The target is an OsmC-like protein from Enterococcus. The site on it is mostly helical, with nonpolar patches set among charged side chains and a β-strand running alongside.

Target sequence: MDEMITQHVDLDLDDHGMIATSKKGIKLHYGKGHDEFSPVELLVTSIAGCSFGVLRIILENRKITYDDIHVDIDYDMVDEKPQRVVAVRIHFYVKNPSADIDVMGRVLNQTIKSCPVIQSVKGSIEVNEQLTITA

The starting design was a 76-residue minibinder that paired its own strand with the target's and laid its helices across the rest of the site.

Starting sequence: QLTVSTSAENADEVAKKKANDAEPIIAGEEAIAFWEKMSDFFGGISPKAFEAMLESWVEDGDPNAEIALKYFREHQ

Co-folded model of the target and the binder:
Amino acid sequence: MDEMITQHVDLDLDDHGMIATSKKGIKLHYGKGHDEFSPVELLVTSIAGCSFGVLRIILENRKITYDDIHVDIDYDMVDEKPQRVVAVRIHFYVKNPSADIDVMGRVLNQTIKSCPVIQSVKGSIEVNEQLTITA
Amino acid sequence: QLTVSTSAENADEVAKKKANDAEPIIAGEEAIAFWEKMSDFFGGISPKAFEAMLESWVEDGDPNAEIALKYFREHQ
């Protein structure tokens, strides 16, 4: 039997949009007009950000160096009402890593398995990842 | 080949294919530091949840995860 832990986030509205307040008191503004992330953008960015953060932590733990990482995120919405995200594709471009493609592939696979956000959407949103080594 | 792919649905199957040749992800003393970084990133991850993650990698045949798991259990 799995044990559950209850967590909390506050969400308020002001003249600039929605304000989420974390348990640490950190604030995030979003959702108002052109200048802020939409809820869908936050959803797909959180999916990719979870994976990106875990990837960086695993690379650091394995002492794998690199010059830069860029991440492209694409997502699909069904063309029906109500619309929903059905797929997210995350592409990591890792510049000049100290490990070869076989090692990086194992790291990528361990990364996707270790991300609670991806696990939380499994079954509803198809998540696929690619990693390309660049010069 | 400079590109690799995986998916949330197939990651267990892909891992079994290659995991036993992996260099250490976590070795010995560094297992505690690794847990601390993951816990900070996720806003708190229990030792039980981290242990389960390492167990999954051990099931994939990763001998380095086995070493880290043993160390983590002994030094919580």

All structures and binding effects described here were computed by a predictive model, not measured. Each round mutated the best design so far, and residues belong to the binder unless marked as the target's.

## Round 1: I26 and F41

I26->S + F41->L ranked lower than the start. F41, on helix 2, had covered target C50, G53, V54 and I57, while loop residue I26 only grazed target N61. The variant could not be placed reliably. Leucine may have been too small for that patch, though either mutation could have been responsible.

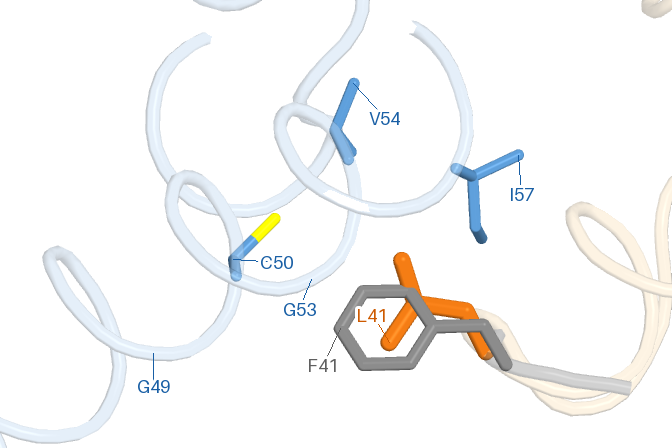
F41->L near target C50, G53, V54 and I57, with the old side chain gray, the new one orange and target residues blue. Only one of the repeated predictions is pictured each time, with dashes for its possible hydrogen bonds; only those that persist from model to model count as bonds in the text.

## Round 2: D21

D21->A left computed binding about the same and was not kept. This loop aspartate had only brushed target R106, and alanine made no lasting contact, so there seemed little to lose or gain.

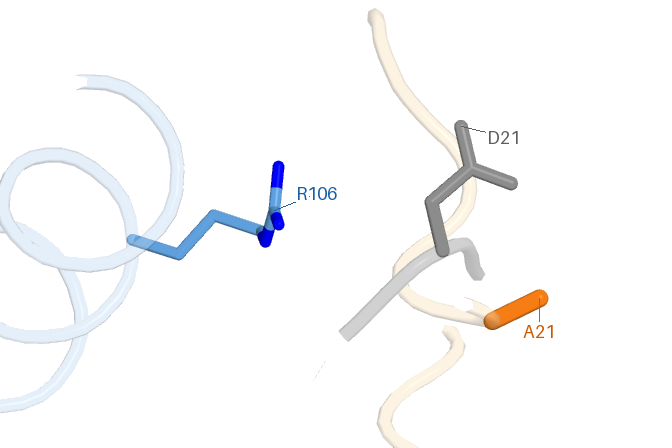
D21->A beside target R106.

## Round 3: F34 and F42

F34->P + F42->S ranked level with the start, which stayed in place. These helix 2 rings had touched target I57, I58 and N61 (F34) and target C50, V54 and P116 (F42). Proline kept only target N61, and serine scarcely reached target P116. D21 gained a salt bridge to target R62, but the contacts do not really explain why such losses were tolerated.

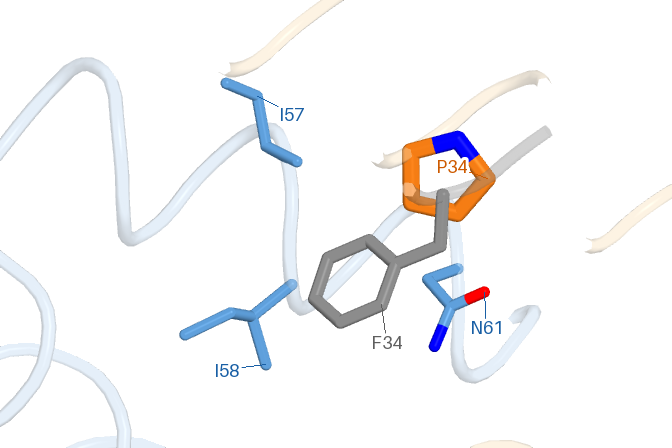
F34->P with target I57, I58 and N61.

## Round 4: A11 and D62

A11->S + D62->K was predicted to weaken binding. A11, in helix 1, had sat against target K113 with its backbone bonded to target N109, and loop residue D62 had hydrogen-bonded to target Q110. No dependable pose emerged. Nearby target arginines may have repelled the lysine, but its effect was not isolated.

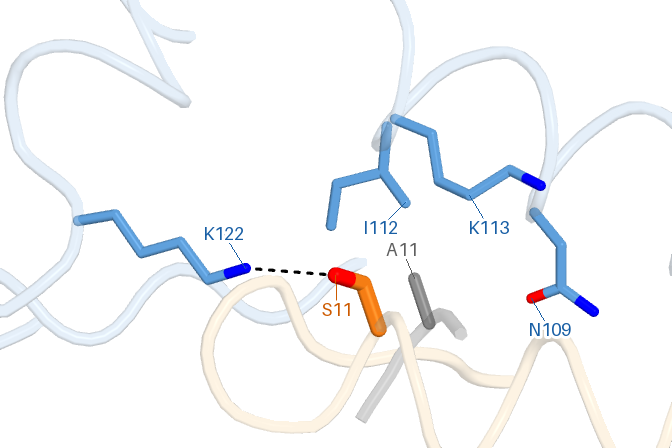
A11->S among target N109, I112, K113 and K122.

## Round 5: E30

E30->K made no clear difference in silico and was set aside. Reversing this helix 2 charge removed a salt bridge to target K63, while other contacts came and went. The bridge was probably worth little, as is common for ion pairs exposed to water.

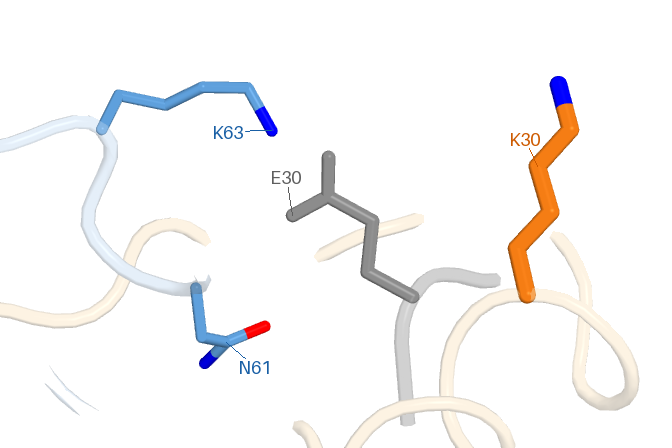
E30->K near target N61 and K63.

## Round 6: S5 and K18

S5->Y + K18->Y ranked higher, and both mutations were carried forward. On the strand, Y5 lay against target Q130, replacing serine's hydrogen bond. In helix 1, K18 had met only target R106, whereas Y18 spread across target D102, G105 and R106 and added a backbone hydrogen bond to that arginine. A broad, neutral ring plausibly suited this spot better than another positive charge, though Y5 may share the credit.

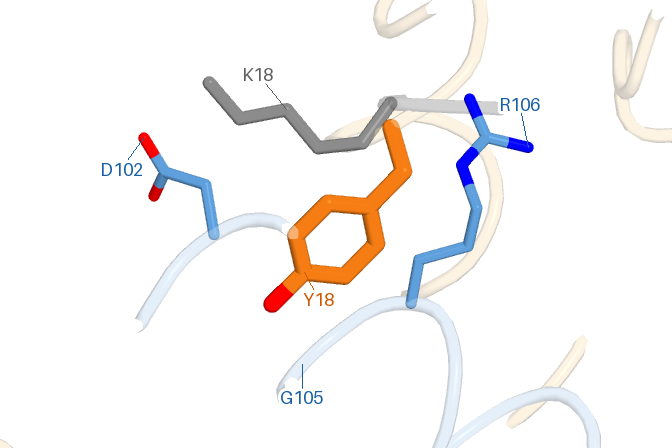
K18->Y with target D102, G105 and R106.

## Round 7: N64

With N64->K, computed binding went down. This helix 4 asparagine had been in marginal contact with target R62, and lysine found no stable partner. So small a contact change explains little, but repulsion from the arginine is possible.

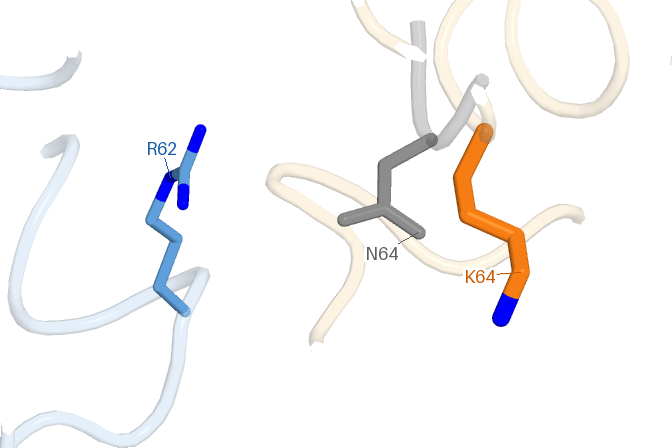
N64->K beside target R62.

## Round 8: Y18 and D62

Y18->Q + D62->T underperformed in silico. Glutamine still touched target R106 and hydrogen-bonded to the backbone of target G105, but no longer reached target D102. Threonine gave up D62's salt bridge to target R62 and hydrogen bond to target Q110. Losing the ring, the charge or both apparently outweighed a new bridge between D21 and target R62.

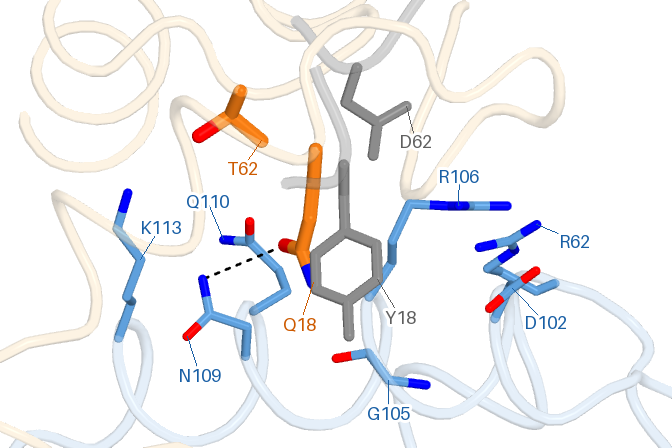
Y18->Q + D62->T with target R62, D102, G105, R106 and Q110.

## Round 9: S7 and Y18

S7->M + Y18->D ranked far lower. S7 had rested against target N128 along the strand, and Y18 against target D102, G105 and R106. The new pose was too uncertain to read. One possible cause is that aspartate removed the ring's surface while bringing negative charge near target D102.

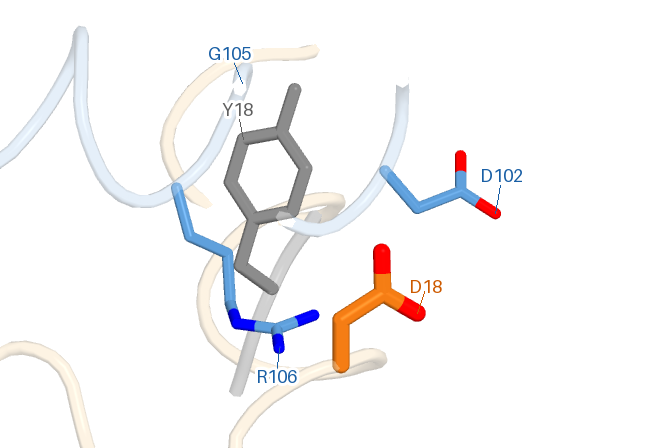
Y18->D near target D102, G105 and R106.

## Round 10: F42 and A68

F42->L + A68->Q was predicted to strengthen binding greatly, giving a new best design so far. Leucine kept the contact with target P116 but let go of target C50 and V54. In helix 4, where alanine had lacked a partner, the longer, polar glutamine hydrogen-bonded to target N61. E30 also settled against target K63. The new bond, an easier fit for leucine or both could account for the gain.

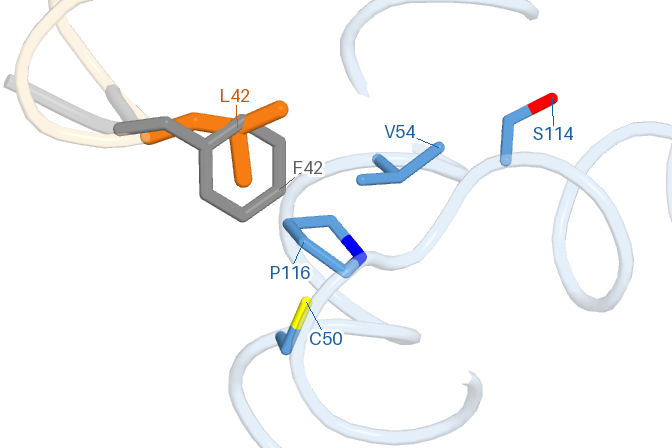
F42->L with target C50, V54, S114 and P116.

## Round 11: L2 and A19

Computed binding fell with L2->S + A19->W. Serine, just before the strand, preserved the backbone pairing with target I133 but lost leucine's nonpolar contact with target I101. Tryptophan leaned on target R106, which A19 had hardly reached, and D62 lost its salt bridge to that arginine. The bulky ring may have disturbed the surrounding loops.

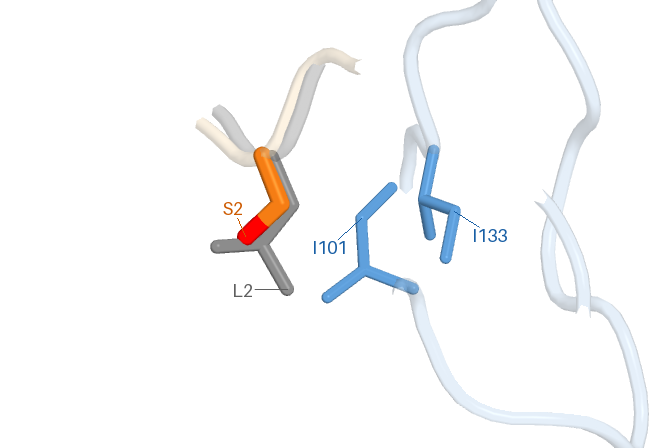
L2->S near target I101 and I133.

## Round 12: E30 and W57

E30->V + W57->K was computed to be strongly unfavorable. E30 had paired with target K63, while W57, in helix 3, had lain against target I58 and Q110 and hydrogen-bonded to target S114. The variant's placement was unreliable. Since E30's salt bridge was dispensable in round 5, exchanging the large ring for a charge is the likelier cause.

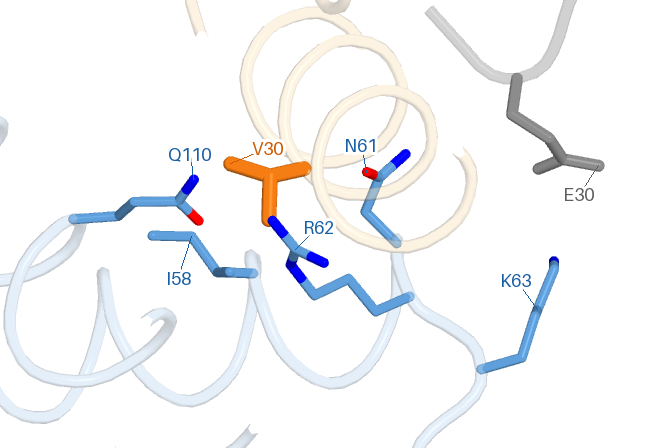
E30->V near target N61, R62 and K63, with the variant laid onto the earlier design's pose.

## Round 13: A11 and F34

A11->S + F34->P ranked far below the best design so far. Serine retained alanine's contacts with target N109 and K113, but proline lost target I58 and only skimmed target I57 and N61. That points toward proline, which also tends to distort helices. However, it was tolerated in the different setting of round 3, and A11->S also appeared in round 4's decline, so the blame remains uncertain.

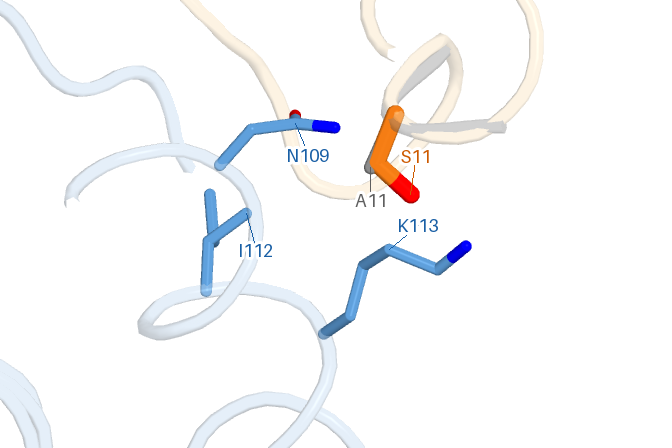
A11->S with target N109, I112 and K113.

## Round 14: Y18 and W57

Y18->E + W57->T sent computed binding sharply down. Glutamate kept just a glancing contact with target R106, and threonine touched target Q110 without reaching target I58 or S114. The bridge from D62 to target R106 also disappeared. Smaller polar side chains seemingly could not cover the surface that the two rings had.

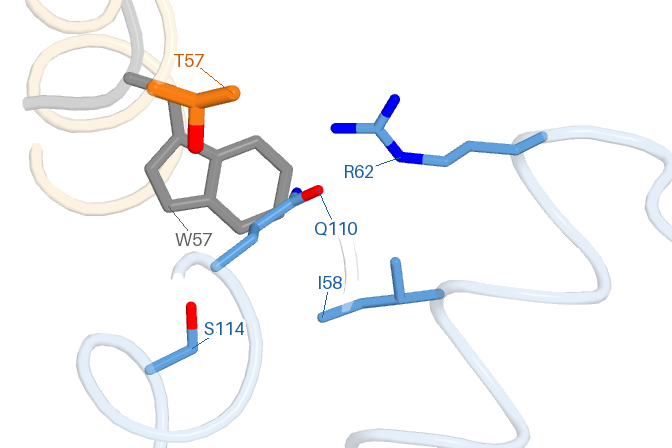
W57->T among target I58, R62, Q110 and S114.

## Round 15: Y18 and K37

Y18->F + K37->R ranked about the same and was not adopted. Phenylalanine stayed against target G105 and R106, suggesting that the ring mattered more than tyrosine's hydroxyl. On helix 2, arginine maintained lysine's salt bridge to target E60 and contact with target I57, although it approached the like-charged target R56.

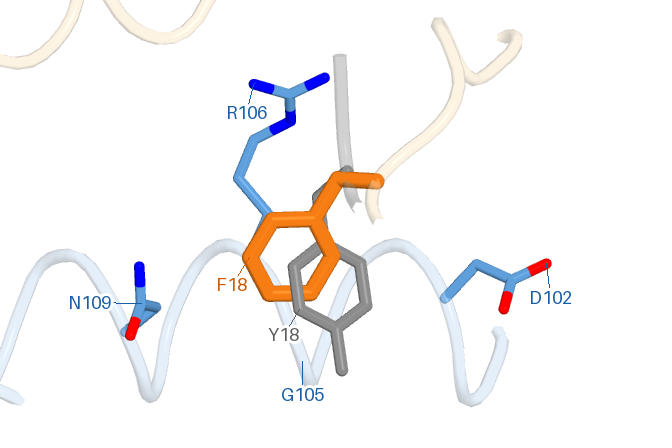
Y18->F with target D102, G105, R106 and N109.

## Round 16: D40

D40->E was computed to be neutral, so D40 stayed. Neither acid engaged the target consistently from this helix 2 position, which probably made the extra length irrelevant.

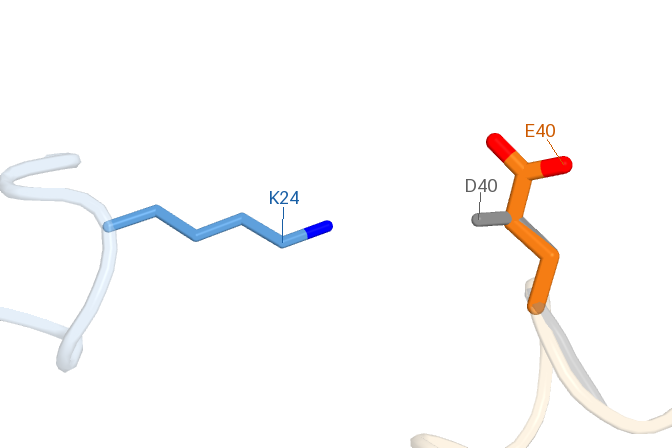
D40->E and target K24.

## Round 17: D21

D21->A outperformed the best design so far in silico and was kept. Aspartate had held no persistent contact, but alanine nestled against target D102 and V103, and the backbones of both A21 and A19 hydrogen-bonded to target R106. Removing a negative charge near target D102 may have let the loop settle closer. The same mutation was neutral in round 2, so its benefit appears to have depended on mutations adopted since.

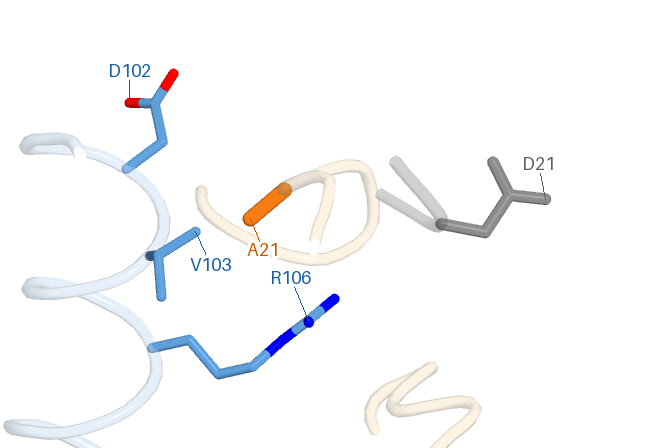
D21->A near target D102, V103 and R106, with the old binder laid onto the new pose.

## Round 18: A11 and A19

A11->R + A19->L was predicted to weaken binding severely. Leucine preserved the backbone bond to target R106, but arginine traded alanine's contacts with target N109 and K113 for target I112. Along the strand, V4 lost its packing with target L131, and T6 its hold on target N109. A long, positive side chain may have been too much for this tight corner.

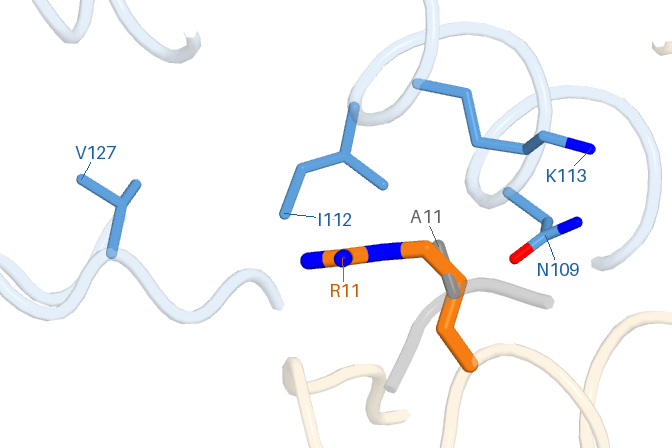
A11->R among target N109, I112, K113 and V127.

## Round 19: E23 and F34

E23->Y + F34->T underperformed by a wide margin in silico. Tyrosine stayed against target V103 but could not replace the loop glutamate's salt bridges to target R62 and R106. Threonine hydrogen-bonded to target N61 while abandoning target I57 and I58. Charge pairing and nonpolar contact were lost together, and either could have driven the drop.

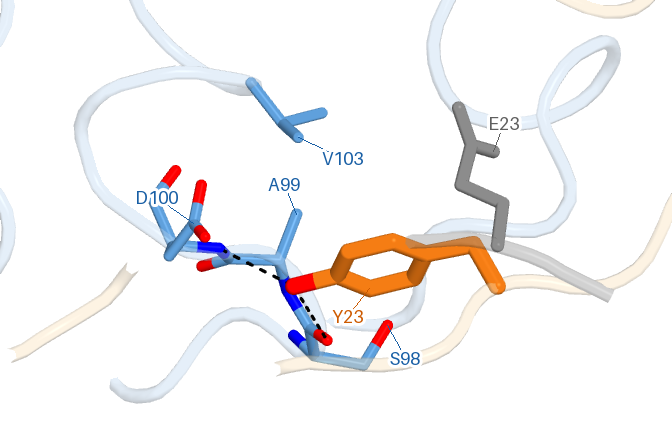
E23->Y near target S98, A99, D100 and V103, with the old binder laid onto the new pose.

## What the predictions favor

The best design overall came from round 17. It carried S5->Y + K18->Y + D21->A + F42->L + A68->Q and ranked far higher than the start, with a confidently predicted interface.

Final sequence: QLTVYTSAENADEVAKKYANAAEPIIAGEEAIAFWEKMSDFLGGISPKAFEAMLESWVEDGDPNAEIQLKYFREHQ

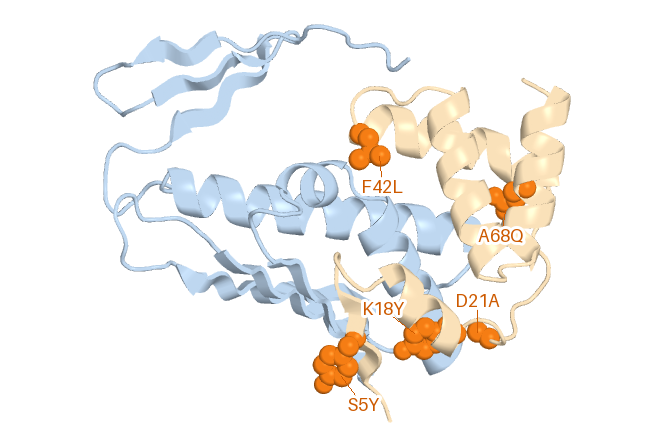
The final complex, with the target pale blue, the binder pale orange and side chains that differ from the start as orange spheres.

The modelled interface rested on backbone pairing from L2, V4, T6 and A8 to the target's strand, with Y5 against target Q130. F34, M38 and F41 covered the nonpolar patch around target V54, I57 and I58, and W57 spanned target I58, Q110 and S114. The predictions generally favor large hydrophobic side chains at those helical positions, and they favor leucine at 42 together with glutamine at 68.

Near target D102 and R106, they favor an aromatic ring at 18 and, in the final setting, alanine at 21. Alanine also appears to suit 11 and 19, while acids at 23 and 62 complement the target's arginines. Position 40 and the charge at 30 seem less demanding.

The predictions argue against lysine at 64 and, on the less direct evidence of paired mutations, against positive charge at 11 or 62 and against replacing the rings at 18 and 57 with smaller polar or charged side chains.